An arginine stands at one end of this site, with acidic binder side chains and a lysine gathered around it. From there the site runs along a helix rich in alanine and leucine to a proline-bearing loop. The target is an RNA polymerase sigma factor 70 region 4 type 2 domain-containing protein, and the binder is a helical minibinder of 92 residues.

Target sequence: MDEKTRTRVGGPEDPREGLEAVVALRRTLEALEAAQVENAFVAGWSWARIAEVLGVSRQAVHKKHAGRIRARYPGQPPGGKGGDA

Starting binder: MIIDEIEELIKEVDELIERVREELKDDEDAEELVGQIEETKKMLKKFRERLKKNPEYESSPAAKSHLSLLRLNKELNEALFEALKEQAKKKQ

Folding the sequences together gives this model.
Amino acid sequence: MDEKTRTRVGGPEDPREGLEAVVALRRTLEALEAAQVENAFVAGWSWARIAEVLGVSRQAVHKKHAGRIRARYPGQPPGGKGGDA
Amino acid sequence: MIIDEIEELIKEVDELIERVREELKDDEDAEELVGQIEETKKMLKKFRERLKKNPEYESSPAAKSHLSLLRLNKELNEALFEALKEQAKKKQ
């Protein structure tokens, strides 16, 4: 990175703030995902069904969300009362 | 003007924080939500100061895109708030 490029840090089109906004949005979206996975679990969805909608593997959903959700709902199996997957 | 929209968003963010603290009192997820909303407020204030120092930036596509990202973040925090409220009812 040359000196001219460094002196433009913080200028009108400096990408830092835009990237920081993307990071903040991703963090909020991750929190919202966690809340919606929990809603689906409570509604009786299996991990497989949740993963299918999210476009990720069942293992990824389980690794990311299962510990927290099972701690909050310790009597409810995935795909519980009404799950059809 | 983008600065006017930022001032409006800051006001909306302050109101959202107040509602979260009032309606989700003692909820285990409320502190994290407030923290995320406070971060959005910080970003809005930084952006406001940058626009004040660089008036030519306010009309740029980059500034409009930046505002859109922060507005969307606030809207997602509102959606998270609603989801947490619903979950709090079920934990009763």

Every structure and binding effect described here is predicted by computation, not measured. Each round makes swaps in the incumbent, the best binder so far.

## Round 1

In the binder's fourth helix, Leu76 rests against target Leu25 and Leu29, while Lys91 sits near the like-charged target Arg72. What does L76F/K91L do to predicted affinity?

Result: It lowers it, and the starting design stays. The variant has no reliable docked structure. Phenylalanine may be too bulky for the leucine patch, but either swap could be responsible.

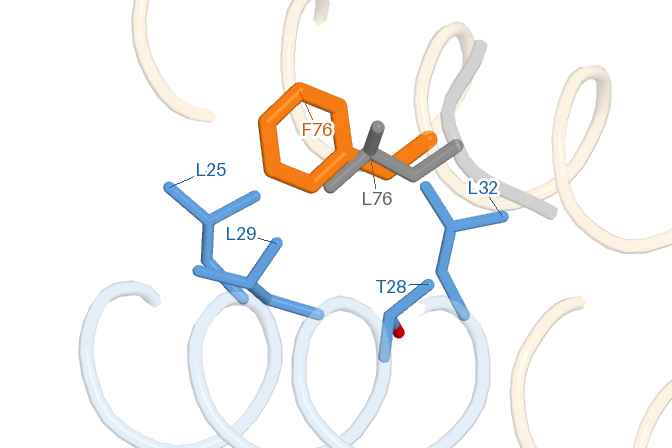
L76F beside target Leu25, Thr28, Leu29 and Leu32, with the old side chain gray, the new one orange and target residues blue. Here and below, any dashes link polar atoms that lie close in one sampled model; the text counts only contacts that most of the models share.

## Round 2

Binder Leu72 and Asn73 both touch target Leu25, and Asn73 hydrogen-bonds to Thr28 and the Ala24 backbone. Does L72M/N73L affect modelled binding?

Result: It doesn't appear to, so neither swap is kept. Met72 only grazes Leu25, while Leu73 lies against Ala24 and Leu25. Nonpolar contact may compensate for the lost hydrogen bonds.

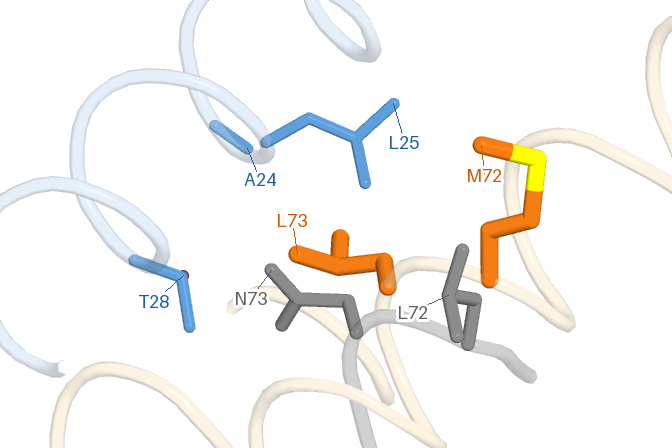
L72M and N73L with target Ala24, Leu25 and Thr28.

## Round 3

Binder Leu76 meets the target's leucines, Asn77 brushes Thr28, and Gln87 touches Glu38 while hydrogen-bonding to Asn39 and the Ala35 backbone. What is L76D/N77Q/Q87R likely to do to binding?

Result: It is predicted to diminish it greatly, and the set is dropped. No dependable binding mode emerges. Burying aspartate among leucines is a plausible cause, though Gln87's hydrogen bonds are also at stake.

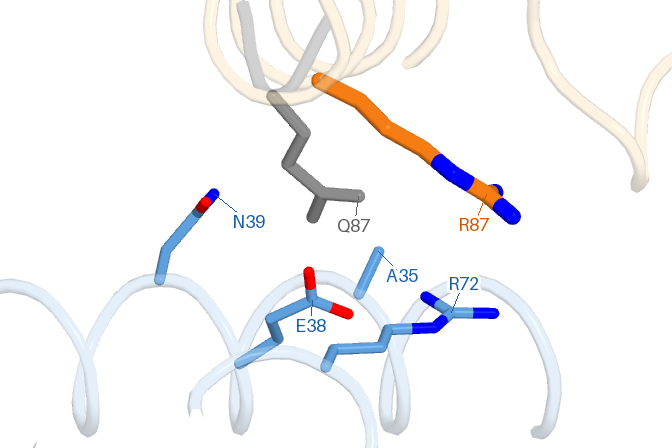
Q87R, laid onto the earlier design's pose, with target Ala35, Glu38, Asn39 and Arg72.

## Round 4

Binder Gln36 skims target Arg27, Thr28 and Ala31, and binder Ala83 skims Ala35, Gln36 and Asn39. Binder Arg50 forms a salt bridge with Glu17 and hydrogen-bonds to the Pro12 and Asp14 backbone. Does Q36E/R50W/A83F make the modelled binder stickier?

Result: No, it is predicted to be far less sticky and is discarded. Its placement is uncertain. Tryptophan cannot reproduce arginine's charged network, which may explain the loss, but no swap is isolated.

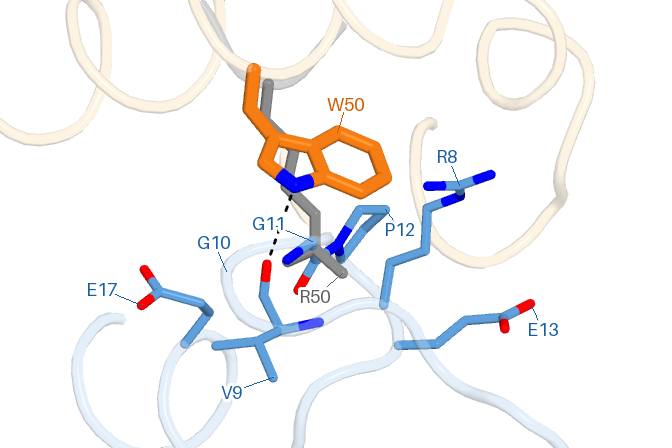
R50W beside target Arg8 through Glu13, and Glu17.

## Round 5

Binder Glu78, in the fourth helix, has no lasting contact with the target. Which is predicted to bind more tightly, the E78I variant or the incumbent?

Result: The variant, which becomes the incumbent. Ile78 makes no lasting contact either, and binder Asn73 loses its hydrogen bond to the target's Ala24 backbone. The contacts do not explain the gain; an effect within the binder is possible.

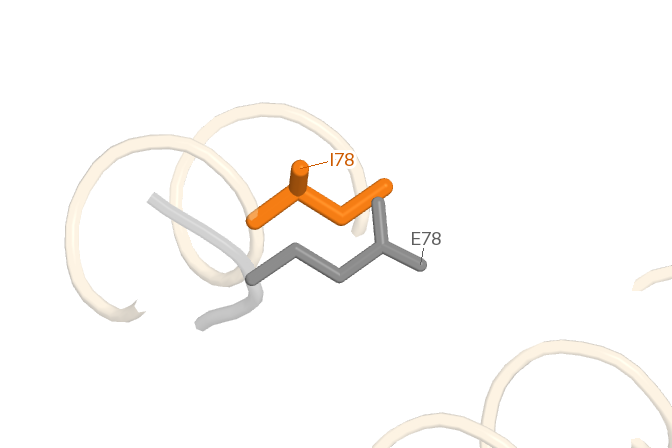
E78I, with no target residue close enough to draw.

## Round 6

Binder Asn54, in a loop, touches target Pro12. Binder Asn73 touches Leu25 and hydrogen-bonds to Thr28. Does predicted binding survive N54S/N73A intact?

Result: No, it weakens sharply, and the incumbent stands. The model cannot settle on a complex. Both side chains shrink, and serine may fall short of the target's loop, but this round cannot assign blame.

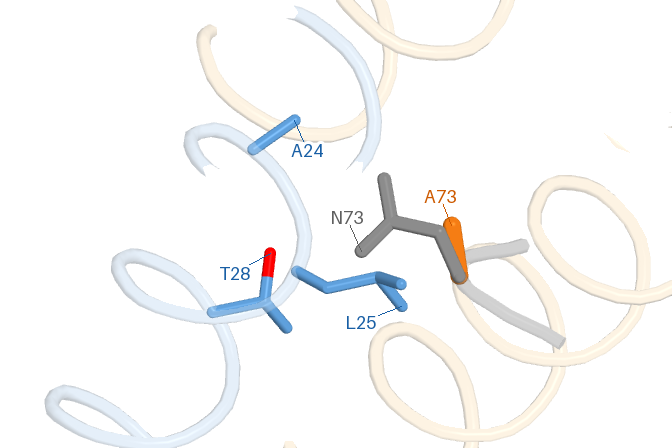
N73A with target Ala24, Leu25 and Thr28.

## Round 7

Met43, in the binder's second helix, lies against target Glu20 and Ala24. What does M43Y do to computed affinity?

Result: It lowers it greatly, so methionine stays. No trustworthy pose is found. The helices probably approach too closely here for a rigid aromatic ring.

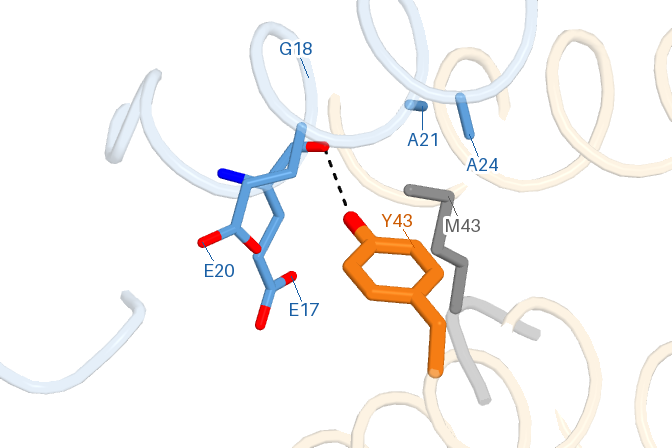
M43Y among target Glu17, Gly18, Glu20, Ala21 and Ala24.

## Round 8

Binder Met43 is again the starting point, still touching target Glu20 and Ala24. Does M43E affect predicted binding?

Result: It seems to: binding weakens drastically in the model, and the swap is rejected. Docking is again unreliable. Glutamate is near methionine in size, so the likely trouble is a partly buried negative charge beside target Glu20.

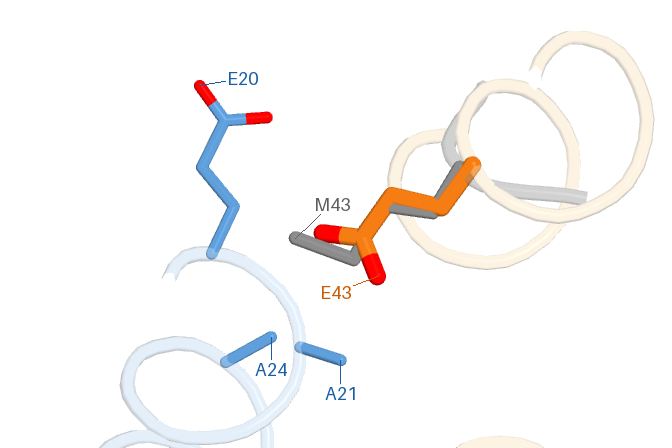
M43E with target Glu20, Ala21 and Ala24.

## Round 9

Binder Lys46 lightly touches target Glu17 and Glu20, while binder Leu80 nestles against Ala31 and Leu32. What is K46M/L80R likely to do to binding?

Result: A large loss is predicted, and both swaps are dropped. No credible arrangement appears. One swap removes a positive charge near acids and the other puts one on a nonpolar patch; either could be costly.

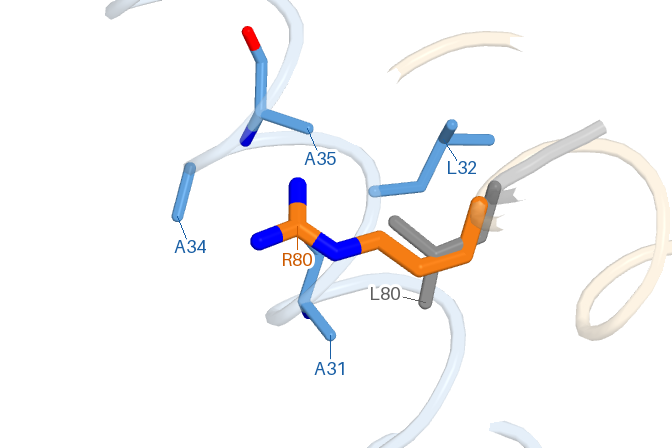
L80R, laid onto the earlier design's pose, with target Ala31, Leu32, Ala34 and Ala35.

## Round 10

Toward the binder's C-terminus, Leu84 grazes target Ala35 and Lys91 remains near target Arg72. Does L84R/K91R make the modelled binder stickier?

Result: Yes, it is predicted to be stickier and becomes the incumbent. Both arginines form salt bridges with target Glu38. Arg84 also leans on Ala35, and Arg91 touches Arg72 and hydrogen-bonds to Tyr73. These gains apparently outweigh repulsion from the target's nearby Arg68 and Arg72, though the credit cannot be divided.

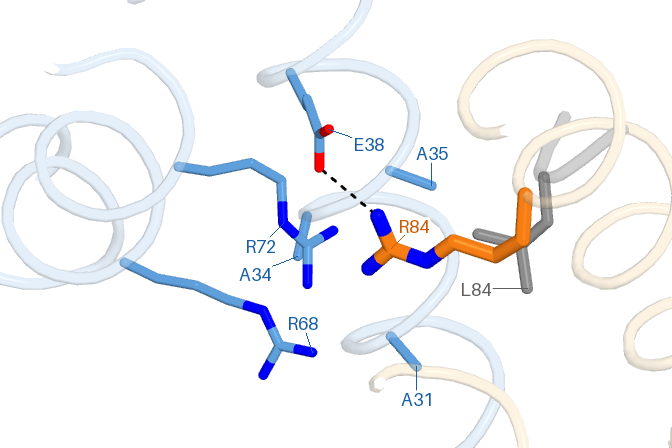
L84R with target Ala31, Ala34, Ala35, Glu38, Arg68 and Arg72.

## Round 11

Binder Tyr57, in the third helix, rests on target Pro12, and binder Arg84 engages Ala35 and Glu38. Which is predicted to bind more tightly, Y57I/R84H or the incumbent?

Result: Neither; they look equivalent, and the incumbent stays. His84 has no stable contact, but Ile57 touches Pro12 and Glu13, and binder Ser60 gains a hydrogen bond to Glu13. Either these changes offset each other or Arg84's salt bridge is dispensable.

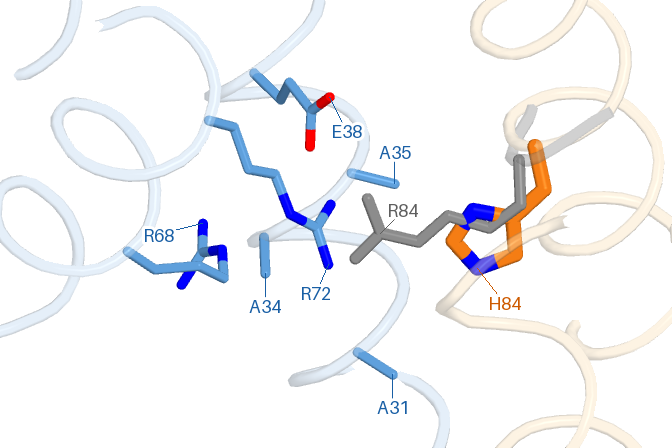
R84H with target Ala31, Ala34, Ala35, Glu38, Arg68 and Arg72.

## Round 12

Binder Glu32 forms a salt bridge with target Arg68. Binder Phe47 and Glu56 just reach Glu17 and Pro12, respectively. Does modelled binding survive E32D/F47W/E56K intact?

Result: No, it weakens, and the set is discarded. None of the new residues holds a target contact, and binder Lys46 loses a salt bridge with Glu20. Aspartate may be too short to reach Arg68, although the other swaps could contribute.

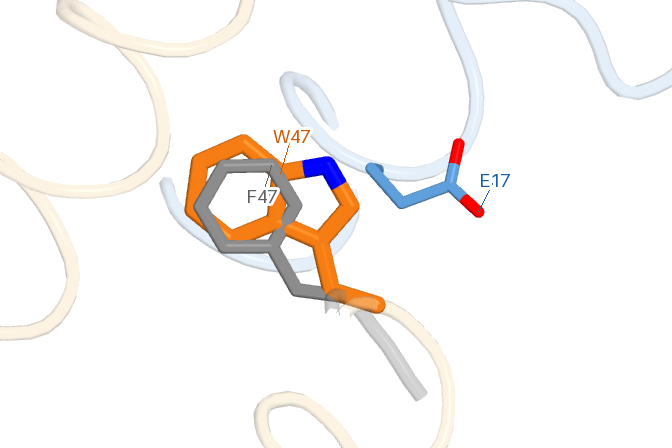
F47W near target Glu17.

## Round 13

Binder Gln36 skims target Arg27, Thr28 and Ala31, and binder Ala62 makes no persistent contact. Binder Ala83 lightly meets target Ala35, Gln36 and Asn39. What does Q36L/A62Q/A83I do to predicted affinity?

Result: It raises it, and all three swaps carry forward. Leu36 settles against Arg27 and Thr28, Ile83 against the target's Gln36, and Gln62 brushes Pro12. The aliphatic side chains plausibly fill loose spots along the target helix, but none is tested alone.

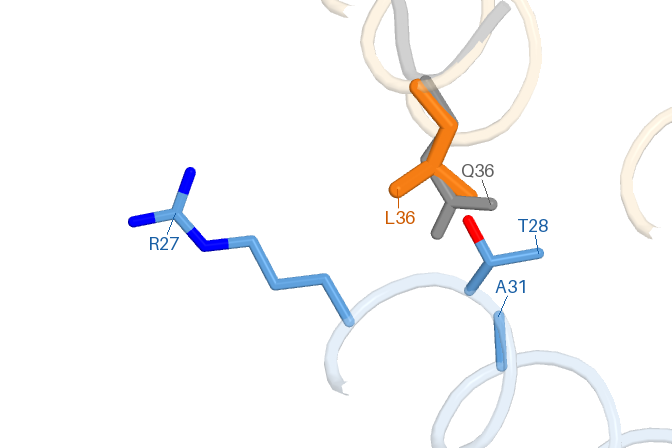
Q36L with target Arg27, Thr28 and Ala31.

## Round 14

Binder Glu22 lies off the interface, Met43 now covers target Glu20, Ala21 and Ala24, and His66 hydrogen-bonds to target Glu17. Does E22K/M43L/H66N affect computed binding?

Result: It doesn't appear to, and nothing is kept. Lys22 stays away, Leu43 retains only Glu20, and Asn66 grazes Glu17, Gly18 and Ala21. Leucine may be tolerated at 43 because it is neither aromatic nor charged.

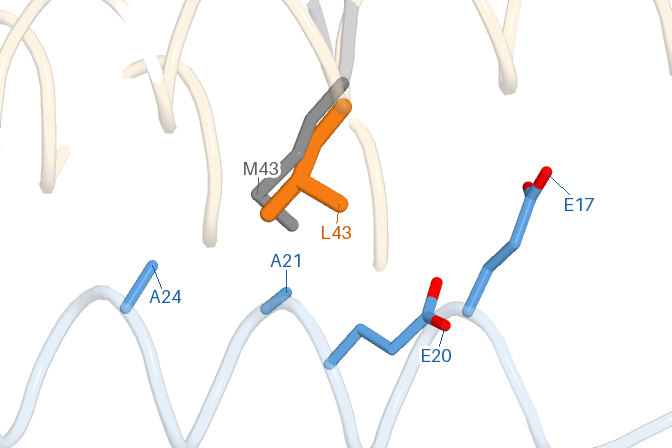
M43L with target Glu17, Glu20, Ala21 and Ala24.

## Round 15

Binder Met43 spans target Glu20, Ala21 and Ala24, while binder Asn73 touches Leu25 and hydrogen-bonds to Thr28. What is M43L/N73A likely to do to binding?

Result: Likely nothing, by the prediction, so the incumbent holds. Leu43 touches Glu20 and Ala73 touches Leu25, while binder Leu70 and Leu76 pick up Ala21 and Leu25, respectively. Asn73's hydrogen bond looks optional. That points toward N54S in round 6, although the background has since changed.

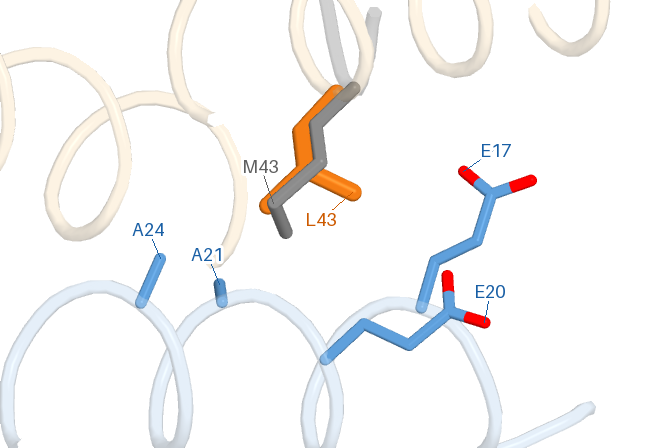
M43L beside target Glu17, Glu20, Ala21 and Ala24.

## Round 16

Binder Asp27 sits in a loop, with Pro61 and Lys90 at opposite ends of the fourth helix. None now holds a target contact. Does D27T/P61A/K90R make the modelled binder stickier?

Result: No, it is predicted to be about equally sticky and is not adopted. Thr27 and Ala61 remain out of contact, while Arg90 hydrogen-bonds to target Asn39. A bond at this exposed edge may add little over one to water.

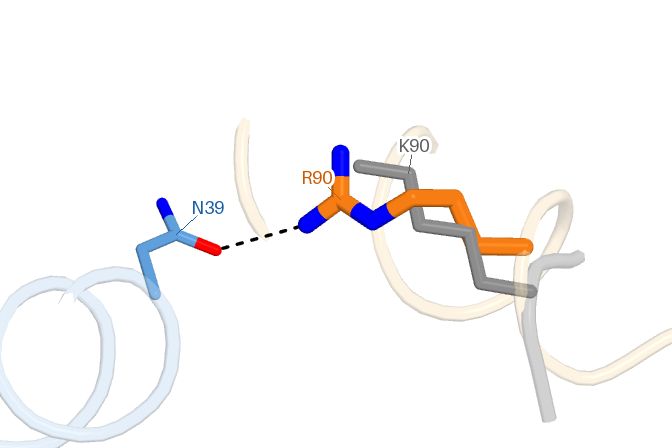
K90R with target Asn39.

## What the target wants

The best design is the round 13 incumbent, carrying Q36L/A62Q/E78I/A83I/L84R/K91R. It is predicted to bind far better than the start, with a confidently modelled interface.

Final binder: MIIDEIEELIKEVDELIERVREELKDDEDAEELVGLIEETKKMLKKFRERLKKNPEYESSPQAKSHLSLLRLNKELNIALFEIRKEQAKKRQ

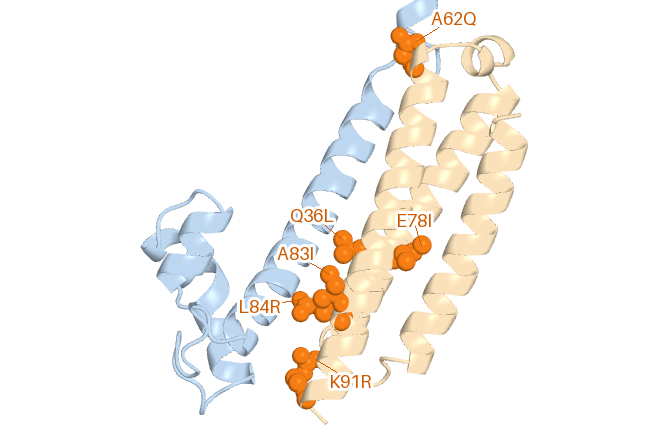
The whole final complex, with the target pale blue, the binder pale orange and side chains that differ from the start as orange spheres.

The predictions favor an aliphatic core. Binder Leu69, Leu72, Leu76 and Leu80 cover the target helix from Ala21 to Leu32, flanked by Leu36 and Ile83. Position 43 suits methionine or leucine, and position 73 can do without a polar side chain. Isoleucine is favored at 78 for reasons the contacts leave unclear.

Around that core, the predictions favor complementary charges. Binder Lys46 and Arg50 meet target Glu20 and Glu17, while Arg50 and Asn54 hydrogen-bond to the target's loop. At the other end, binder Glu28 and Asp29 face target Arg72, Gln87 hydrogen-bonds to Asn39, and arginines at 84 and 91 reach Glu38, though Arg84 may be replaceable.

The clearest things to avoid are tyrosine and glutamate at 43. With less certainty, since these swaps came in groups, the predictions also disfavor aromatic bulk at 76, charge at 76 or 80, replacing Arg50, and shortening Glu32 or Asn54.